Interviewer: The target is the organic solvent tolerance-like N-terminal domain-containing protein from Flavobacteriaceae.

Its sequence: MKYFTLIITLISINSNQKTDKLNGRYNYLIEDNNFYIQKDKISFNDSVFVFDNKYMPKGKISYGNIVLLENFINADLIISISKDQIKKDTILFYMHDKKSSSANYLDEVVGKGKLIKIK

The starting minibinder: MDLEAILEYAKEAAEEEDDEGLKRNVRILEELVEELKKLDPKDPEAKQIRRAIAFTILAIAAKMEDFDEFFARVRAARQ

Modelled complex:
């Protein structure tokens, strides 16, 4: 009885860890009153992201307390995603300047948007 | 959108600021604008380049205090 309950708990913990990564294809939307709204598609493969548009950057994904998308082309523009968002079909994100004068650049938001899962 | 005006303003800002990220983003913007000029406006590739330009402008704007006036002019030109 006691060991069965412990085994179930361990299985549940391990199952949740496997779903804590970005994978798949999403519609990429930026919400901005001062610019026309962009609509593109982005794909995630665990540690890398790439847009369908070959002129858009690709980059790496860092999985920490906050998930960070760091592109290889447009220096210092960082996308942040709260860890609890990555399992959702609609993921809210913020954009930051990594070289912001703020003590923590993640506290200063320069943009926002959403990812909407495709199938 | 007046991309030449945007690019000229961004180049001036990059020369005044000691920020390598800003300089790199302005260089990227310049390359994208040059590629866009080579294409028919109705070419599907031109749409992709315009989207990348908008993304690059956002990266530049994030580093500039006076870029708000510039965006106001861009918005007015799009009306």
């Amino acid at each position: 009885m006691k060991y069965f309950t412990l085994i179930i708990t361990l299985i549940s913990i391990n199952s949740n860890q496997k779903t804590d990564k970005l994978n798949g294809r999403y519609n990429y939307l930026i919400e901005d009153n001062n610019f026309y709204i962009q609509k593109d598609k982005i794909s995630f493969n665990d540690s890398v992201f790439v847009f369908d548009n070959k002129y858009m950057p690709k980059g790496k994904i860092s999985y920490g307390n906050i998930v960070l998308l760091e592109n290889f082309i447009n220096a210092d523009l960082i996308i942040s995603i709260s860890k609890d968002q990555i399992k959702k079909d609609t993921i809210l994100f913020y954009m930051h300047d990594k070289k912001s004068s703020s003590a923590n650049y993640l506290d200063e938001v320069v943009g926002k948007g959403k990812l909407i899962k495709i199938k | 959108m007046d991309l030449e005006a945007i690019l000229e303003y961004a180049k001036e800002a990059a020369e005044e600021e000691d920020d390598e990220g800003l300089k790199r983003n302005v260089r990227i913007l310049e390359e994208l604008v040059e590629e866009l000029k080579k294409l028919d406006p109705k070419d599907p590739e031109a749409k992709q380049i315009r989207r990348a330009i908008a993304f690059t402008i956002l990266a530049i704007a994030a580093k500039m205090e006076d870029f708000d006036e510039f965006f106001a002019r861009v918005r007015a030109a799009r009306q």

Designer: All structures and binding effects here are computed, not measured.

Interviewer: Would swapping binder glutamine 48 to glutamate and alanine 54 to valine be preferred over the start, our first reference?

Designer: No, the reference is predicted to bind better. Its Gln48 lies against target Asn53 and Tyr55, and its Ala54 against target Tyr36. The variant has no reliable placement, and this step cannot separate the swaps.

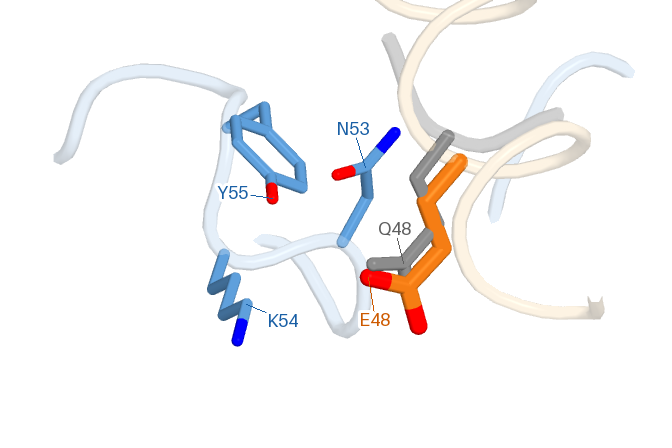
Glutamine 48 to glutamate, old side chain gray and new orange, with target Asn53, Lys54 and Tyr55 in blue. These views use one predicted model apiece and draw its polar contacts as dashes; the text goes by what most predictions agree on, which may be fewer bonds.

Interviewer: Can I order alanine 54 to valine alone without losing binding?

Designer: No, predicted binding drops. Ala54, in binder helix 3, touches target Tyr36; with valine, the docking is uncertain. The branched side chain may fit poorly in this version of the interface.

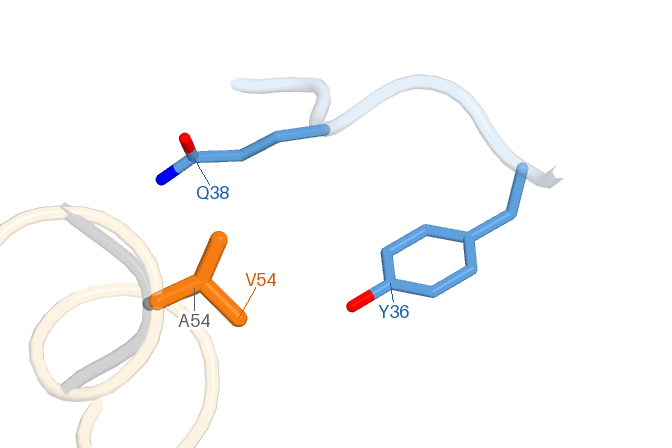
Alanine 54 to valine, near target Tyr36 and Gln38.

Interviewer: In what direction, if any, would aspartate 19 to arginine move binding?

Designer: Upward in the prediction, making this the reference. The aspartate, on a binder loop, sits near the similarly negative target Asp76. Arginine finds no lasting partner, so the gain probably reflects relieved repulsion. Binder Phe55 also picks up target Met95, and binder Ala62 reaches target Asp97.

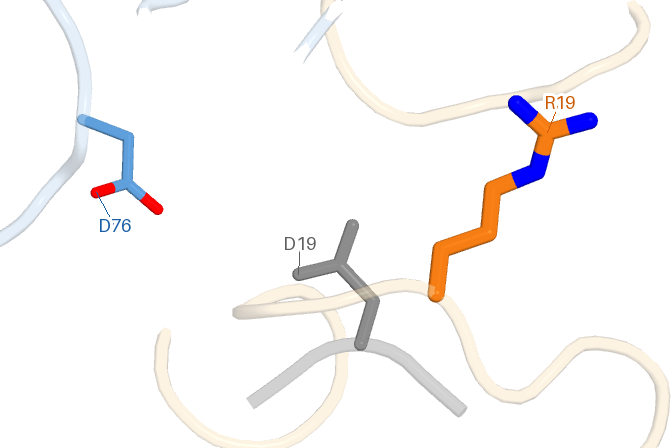
Aspartate 19 to arginine, near target Asp76.

Interviewer: Would lysine 63 to tyrosine be preferred over that reference?

Designer: No, it is predicted to bind far worse. Lys63, in helix 3, forms salt bridges with target Asp76 and Asp97. Neutral tyrosine cannot replace them, which may be why no convincing complex emerges.

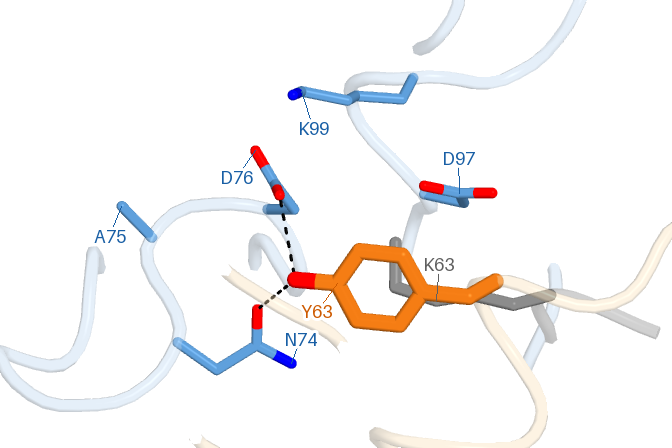
Lysine 63 to tyrosine, near target Asp76 and Asp97.

Interviewer: Can I safely order glutamine 48 to proline with phenylalanine 55 to leucine?

Designer: No, expect a large loss. Binder Phe55 rests on target Met56, Pro57, Leu77 and Met95, while the variant cannot be placed reliably. Leucine may underfill that hydrophobic patch, proline may distort helix 3, or both.

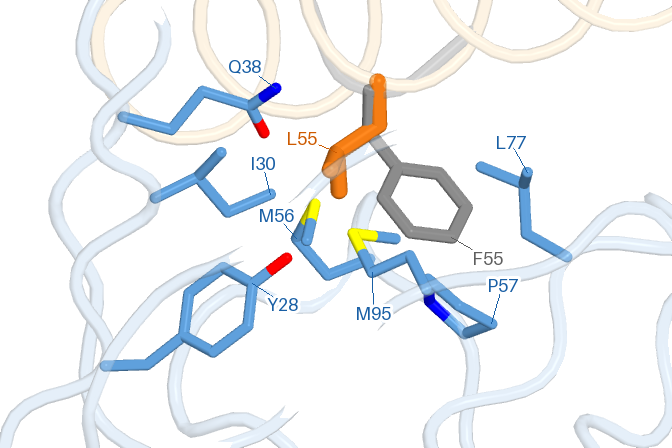
Phenylalanine 55 to leucine, laid onto the reference pose, near target Met56, Pro57, Leu77 and Met95.

Interviewer: Which way would lysine 63 to glutamate move binding?

Designer: Sharply downward in the model, with no dependable docking. A negative charge replaces the lysine bridging target Asp76 and Asp97. Since tyrosine also fares badly, positive charge appears to be what matters here.

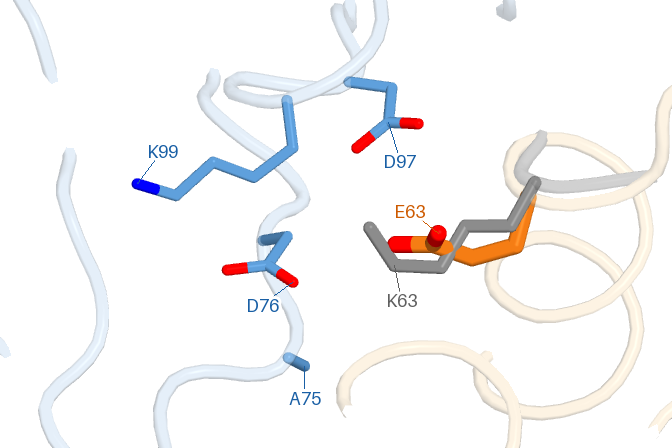
Lysine 63 to glutamate, laid onto the reference pose, near target Asp76 and Asp97.

Interviewer: Would glutamate 20 to serine engage the target better?

Designer: No, the prediction favors the reference. Glu20, in binder helix 2, makes a salt bridge with target Lys99, whereas serine only grazes target Asp76. Losing that charge pair is a plausible cause, though some packing on target Phe35 and Tyr36 also goes.

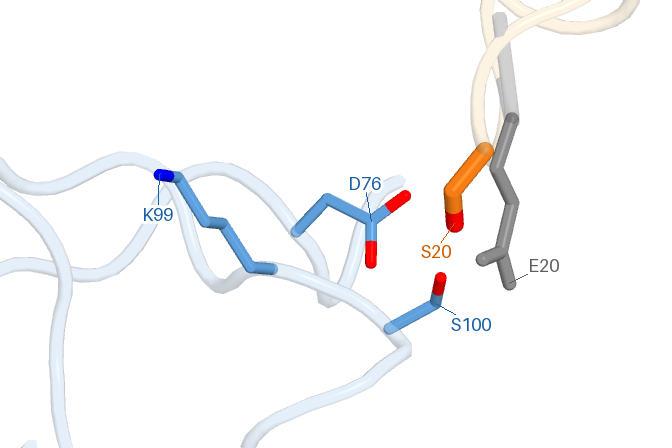
Glutamate 20 to serine, near target Asp76 and Lys99.

Interviewer: Can I order phenylalanine 55 to valine with valine 74 to methionine without worry?

Designer: No, modelled binding falls steeply. Of the phenylalanine's four hydrophobic partners, the smaller valine keeps only target Met56. In helix 4, Met74 loses the contact Val74 has with target Phe35. Either loss could contribute.

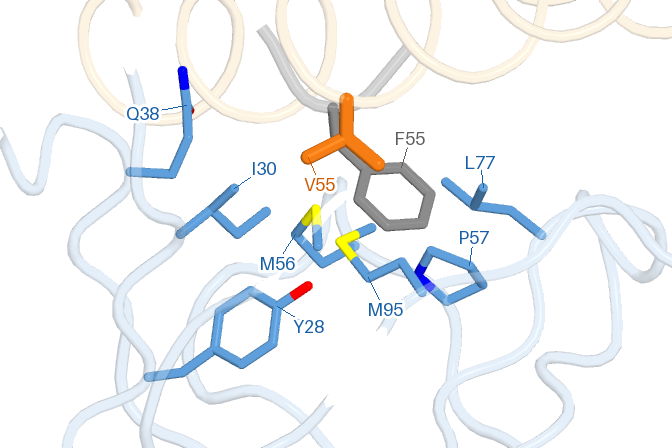
Phenylalanine 55 to valine, near target Met56, Pro57, Leu77 and Met95.

Interviewer: Where would leucine 58 to histidine take binding?

Designer: Upward, by prediction, so it joins the reference. Leu58, in helix 3, touches target Phe35 and Met95. Histidine keeps the Met95 contact and adds hydrogen bonds to target Gln38 and the backbone of target Val110. This spot seems to suit a ring that can both pack and meet polar partners.

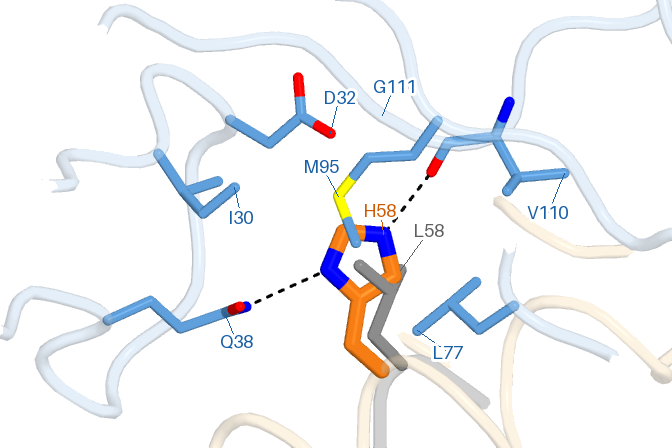
Leucine 58 to histidine, near target Gln38, Met95 and Val110.

Interviewer: Would glutamine 48 to histidine with arginine 51 to glutamate be preferred?

Designer: No, computed binding is far worse. His48 keeps the glutamine's contacts, and Glu51 trades arginine's packing and hydrogen bond with target Lys39 for a salt bridge. Those local changes don't readily explain the drop, though binder helix 4 also loses contacts with target Asn34 and Phe35.

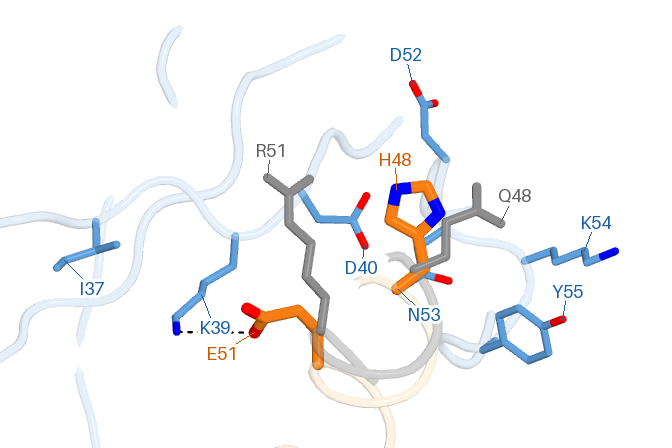
Glutamine 48 to histidine and arginine 51 to glutamate, near target Lys39, Asn53 and Tyr55.

Interviewer: Can I order alanine 54 to valine with phenylalanine 67 to proline without losing binding?

Designer: Yes, predicted binding improves greatly, and both swaps enter the reference. Ala54 here touches only target Gln38, while valine also reaches target Phe35. Pro67, in helix 4, sits against target Val110 as the phenylalanine does. Elsewhere, the binder gains packing on target Asn74, Ala75 and Val110, but loses Arg24's salt bridge to target Asp76 and His58's hydrogen bond to target Val110.

The interface may be settling differently. Valine alone is unfavorable in the starting design, so the gain could come from proline, the pairing, or valine's changed surroundings.

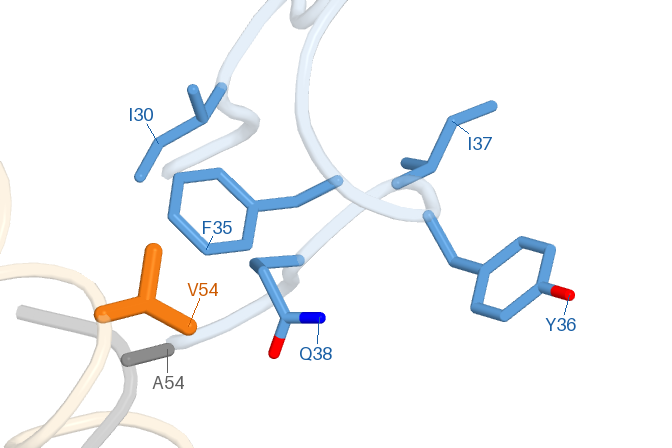
Alanine 54 to valine, near target Phe35 and Gln38.

Interviewer: In what direction, if any, would arginine 51 to glutamine move binding?

Designer: Predicted binding stays about level, so the reference stands. Both side chains hydrogen-bond from helix 3 to the backbone of target Lys39. Glutamine gives up packing there but adds a hydrogen bond to target Asn53, suggesting the positive charge is dispensable.

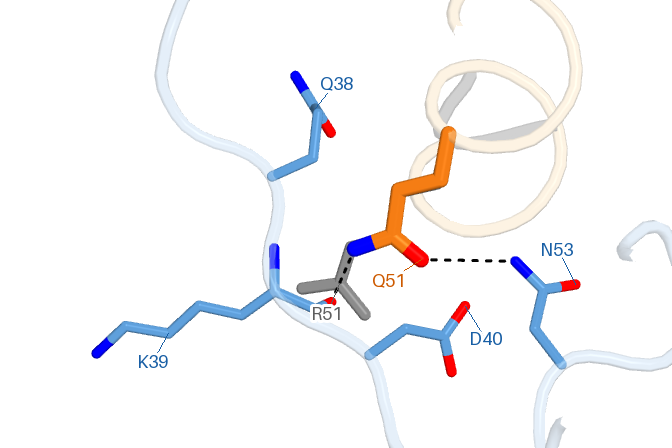
Arginine 51 to glutamine, near target Lys39 and Asn53.

Interviewer: Would alanine 59 to lysine beat the reference?

Designer: No, it is predicted to bind much worse. Ala59, in helix 3, nestles against target Ala75 and Leu77. A long, charged side chain probably cannot fit there, and the variant has no clear docking position.

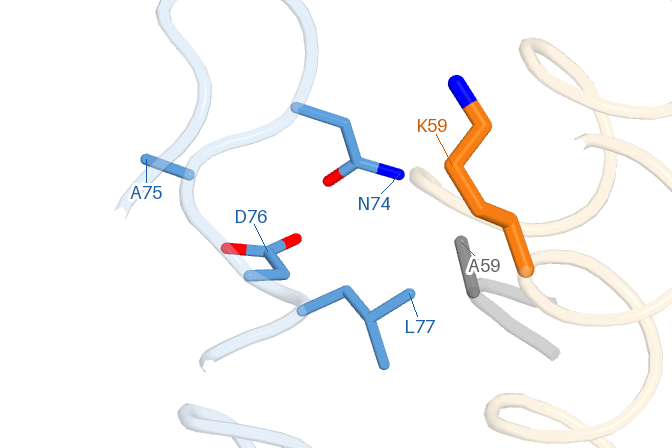
Alanine 59 to lysine, near target Ala75 and Leu77.

Interviewer: Is alanine 52 to phenylalanine with phenylalanine 55 to valine safe to order?

Designer: No, expect much weaker binding, with no trustworthy placement. Binder Ala52 lies against target Tyr55, where a ring might clash, while valine may leave target Pro57 and Leu77 uncovered. This step isolates neither effect.

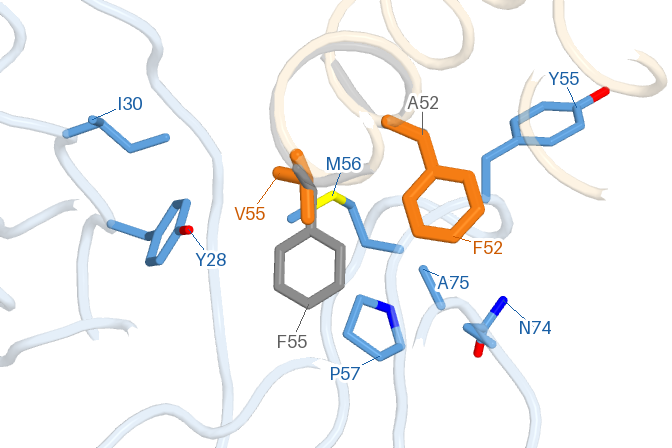
Alanine 52 to phenylalanine and phenylalanine 55 to valine, laid onto the reference pose, near target Tyr55, Met56 and Pro57.

Interviewer: Which way would isoleucine 49 to phenylalanine with valine 74 to leucine move binding?

Designer: Far downward in the prediction. Binder Ile49 meets target Tyr55, and binder Val74 meets target Phe35. Both swaps stay hydrophobic but add bulk, so crowding is possible, though the variant's structure is too uncertain to tell.

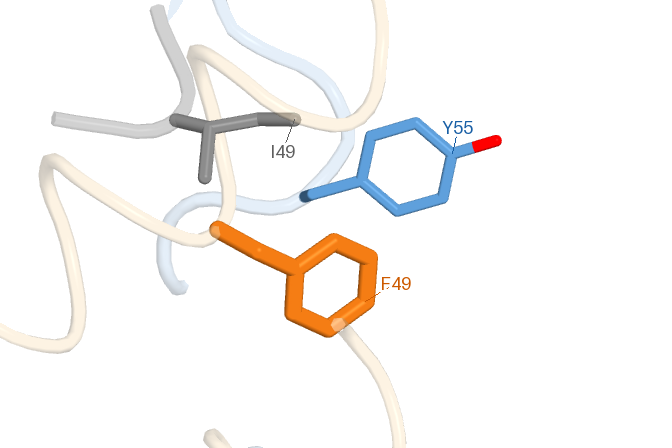
Isoleucine 49 to phenylalanine, near target Tyr55.

Interviewer: Would arginine 19 to lysine be preferred?

Designer: No, neither is predicted to bind better, so arginine stays. Neither holds a steady target contact from this loop, which fits the idea that removing the aspartate is what helps.

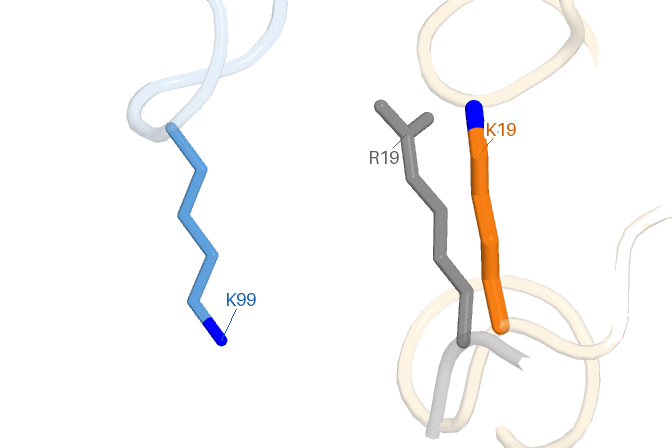
Arginine 19 to lysine, near target Lys99.

Interviewer: Which design ranks best overall?

Designer: The one carrying aspartate 19 to arginine, alanine 54 to valine, leucine 58 to histidine and phenylalanine 67 to proline. It is predicted to bind far better than the start, with a confidently modelled interface.

Its sequence: MDLEAILEYAKEAAEEEDREGLKRNVRILEELVEELKKLDPKDPEAKQIRRAIVFTIHAIAAKMEDPDEFFARVRAARQ

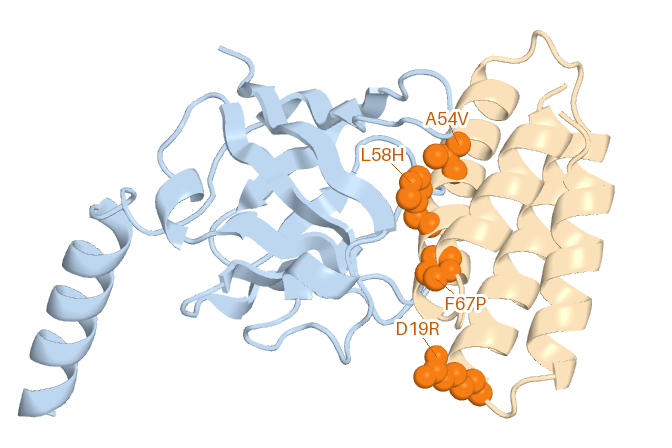
The final complex, target pale blue and binder pale orange, with side chains that differ from the start as orange spheres.

Interviewer: What does this target want from a binder?

Designer: The predictions favor an interface centered on binder helix 3. It carries a positive Lys63 for target Asp76 and Asp97, a small Ala59 against target Ala75 and Leu77, and His58, whose ring ends up against target Ile30, Phe35, Met95 and Val110. Position 51 takes arginine or glutamine as a hydrogen-bond donor.

Paired swaps suggest, less firmly, keeping aromatic Phe55 on the hydrophobic patch, Ile49 and Ala52 against target Tyr55, and Val74 against target Phe35. Val54 and Pro67 are favored together.

The predictions argue against negative charge at binder positions 19 and 63, against losing binder Glu20, and against extra bulk at position 59, and possibly at 49, 52 and 74.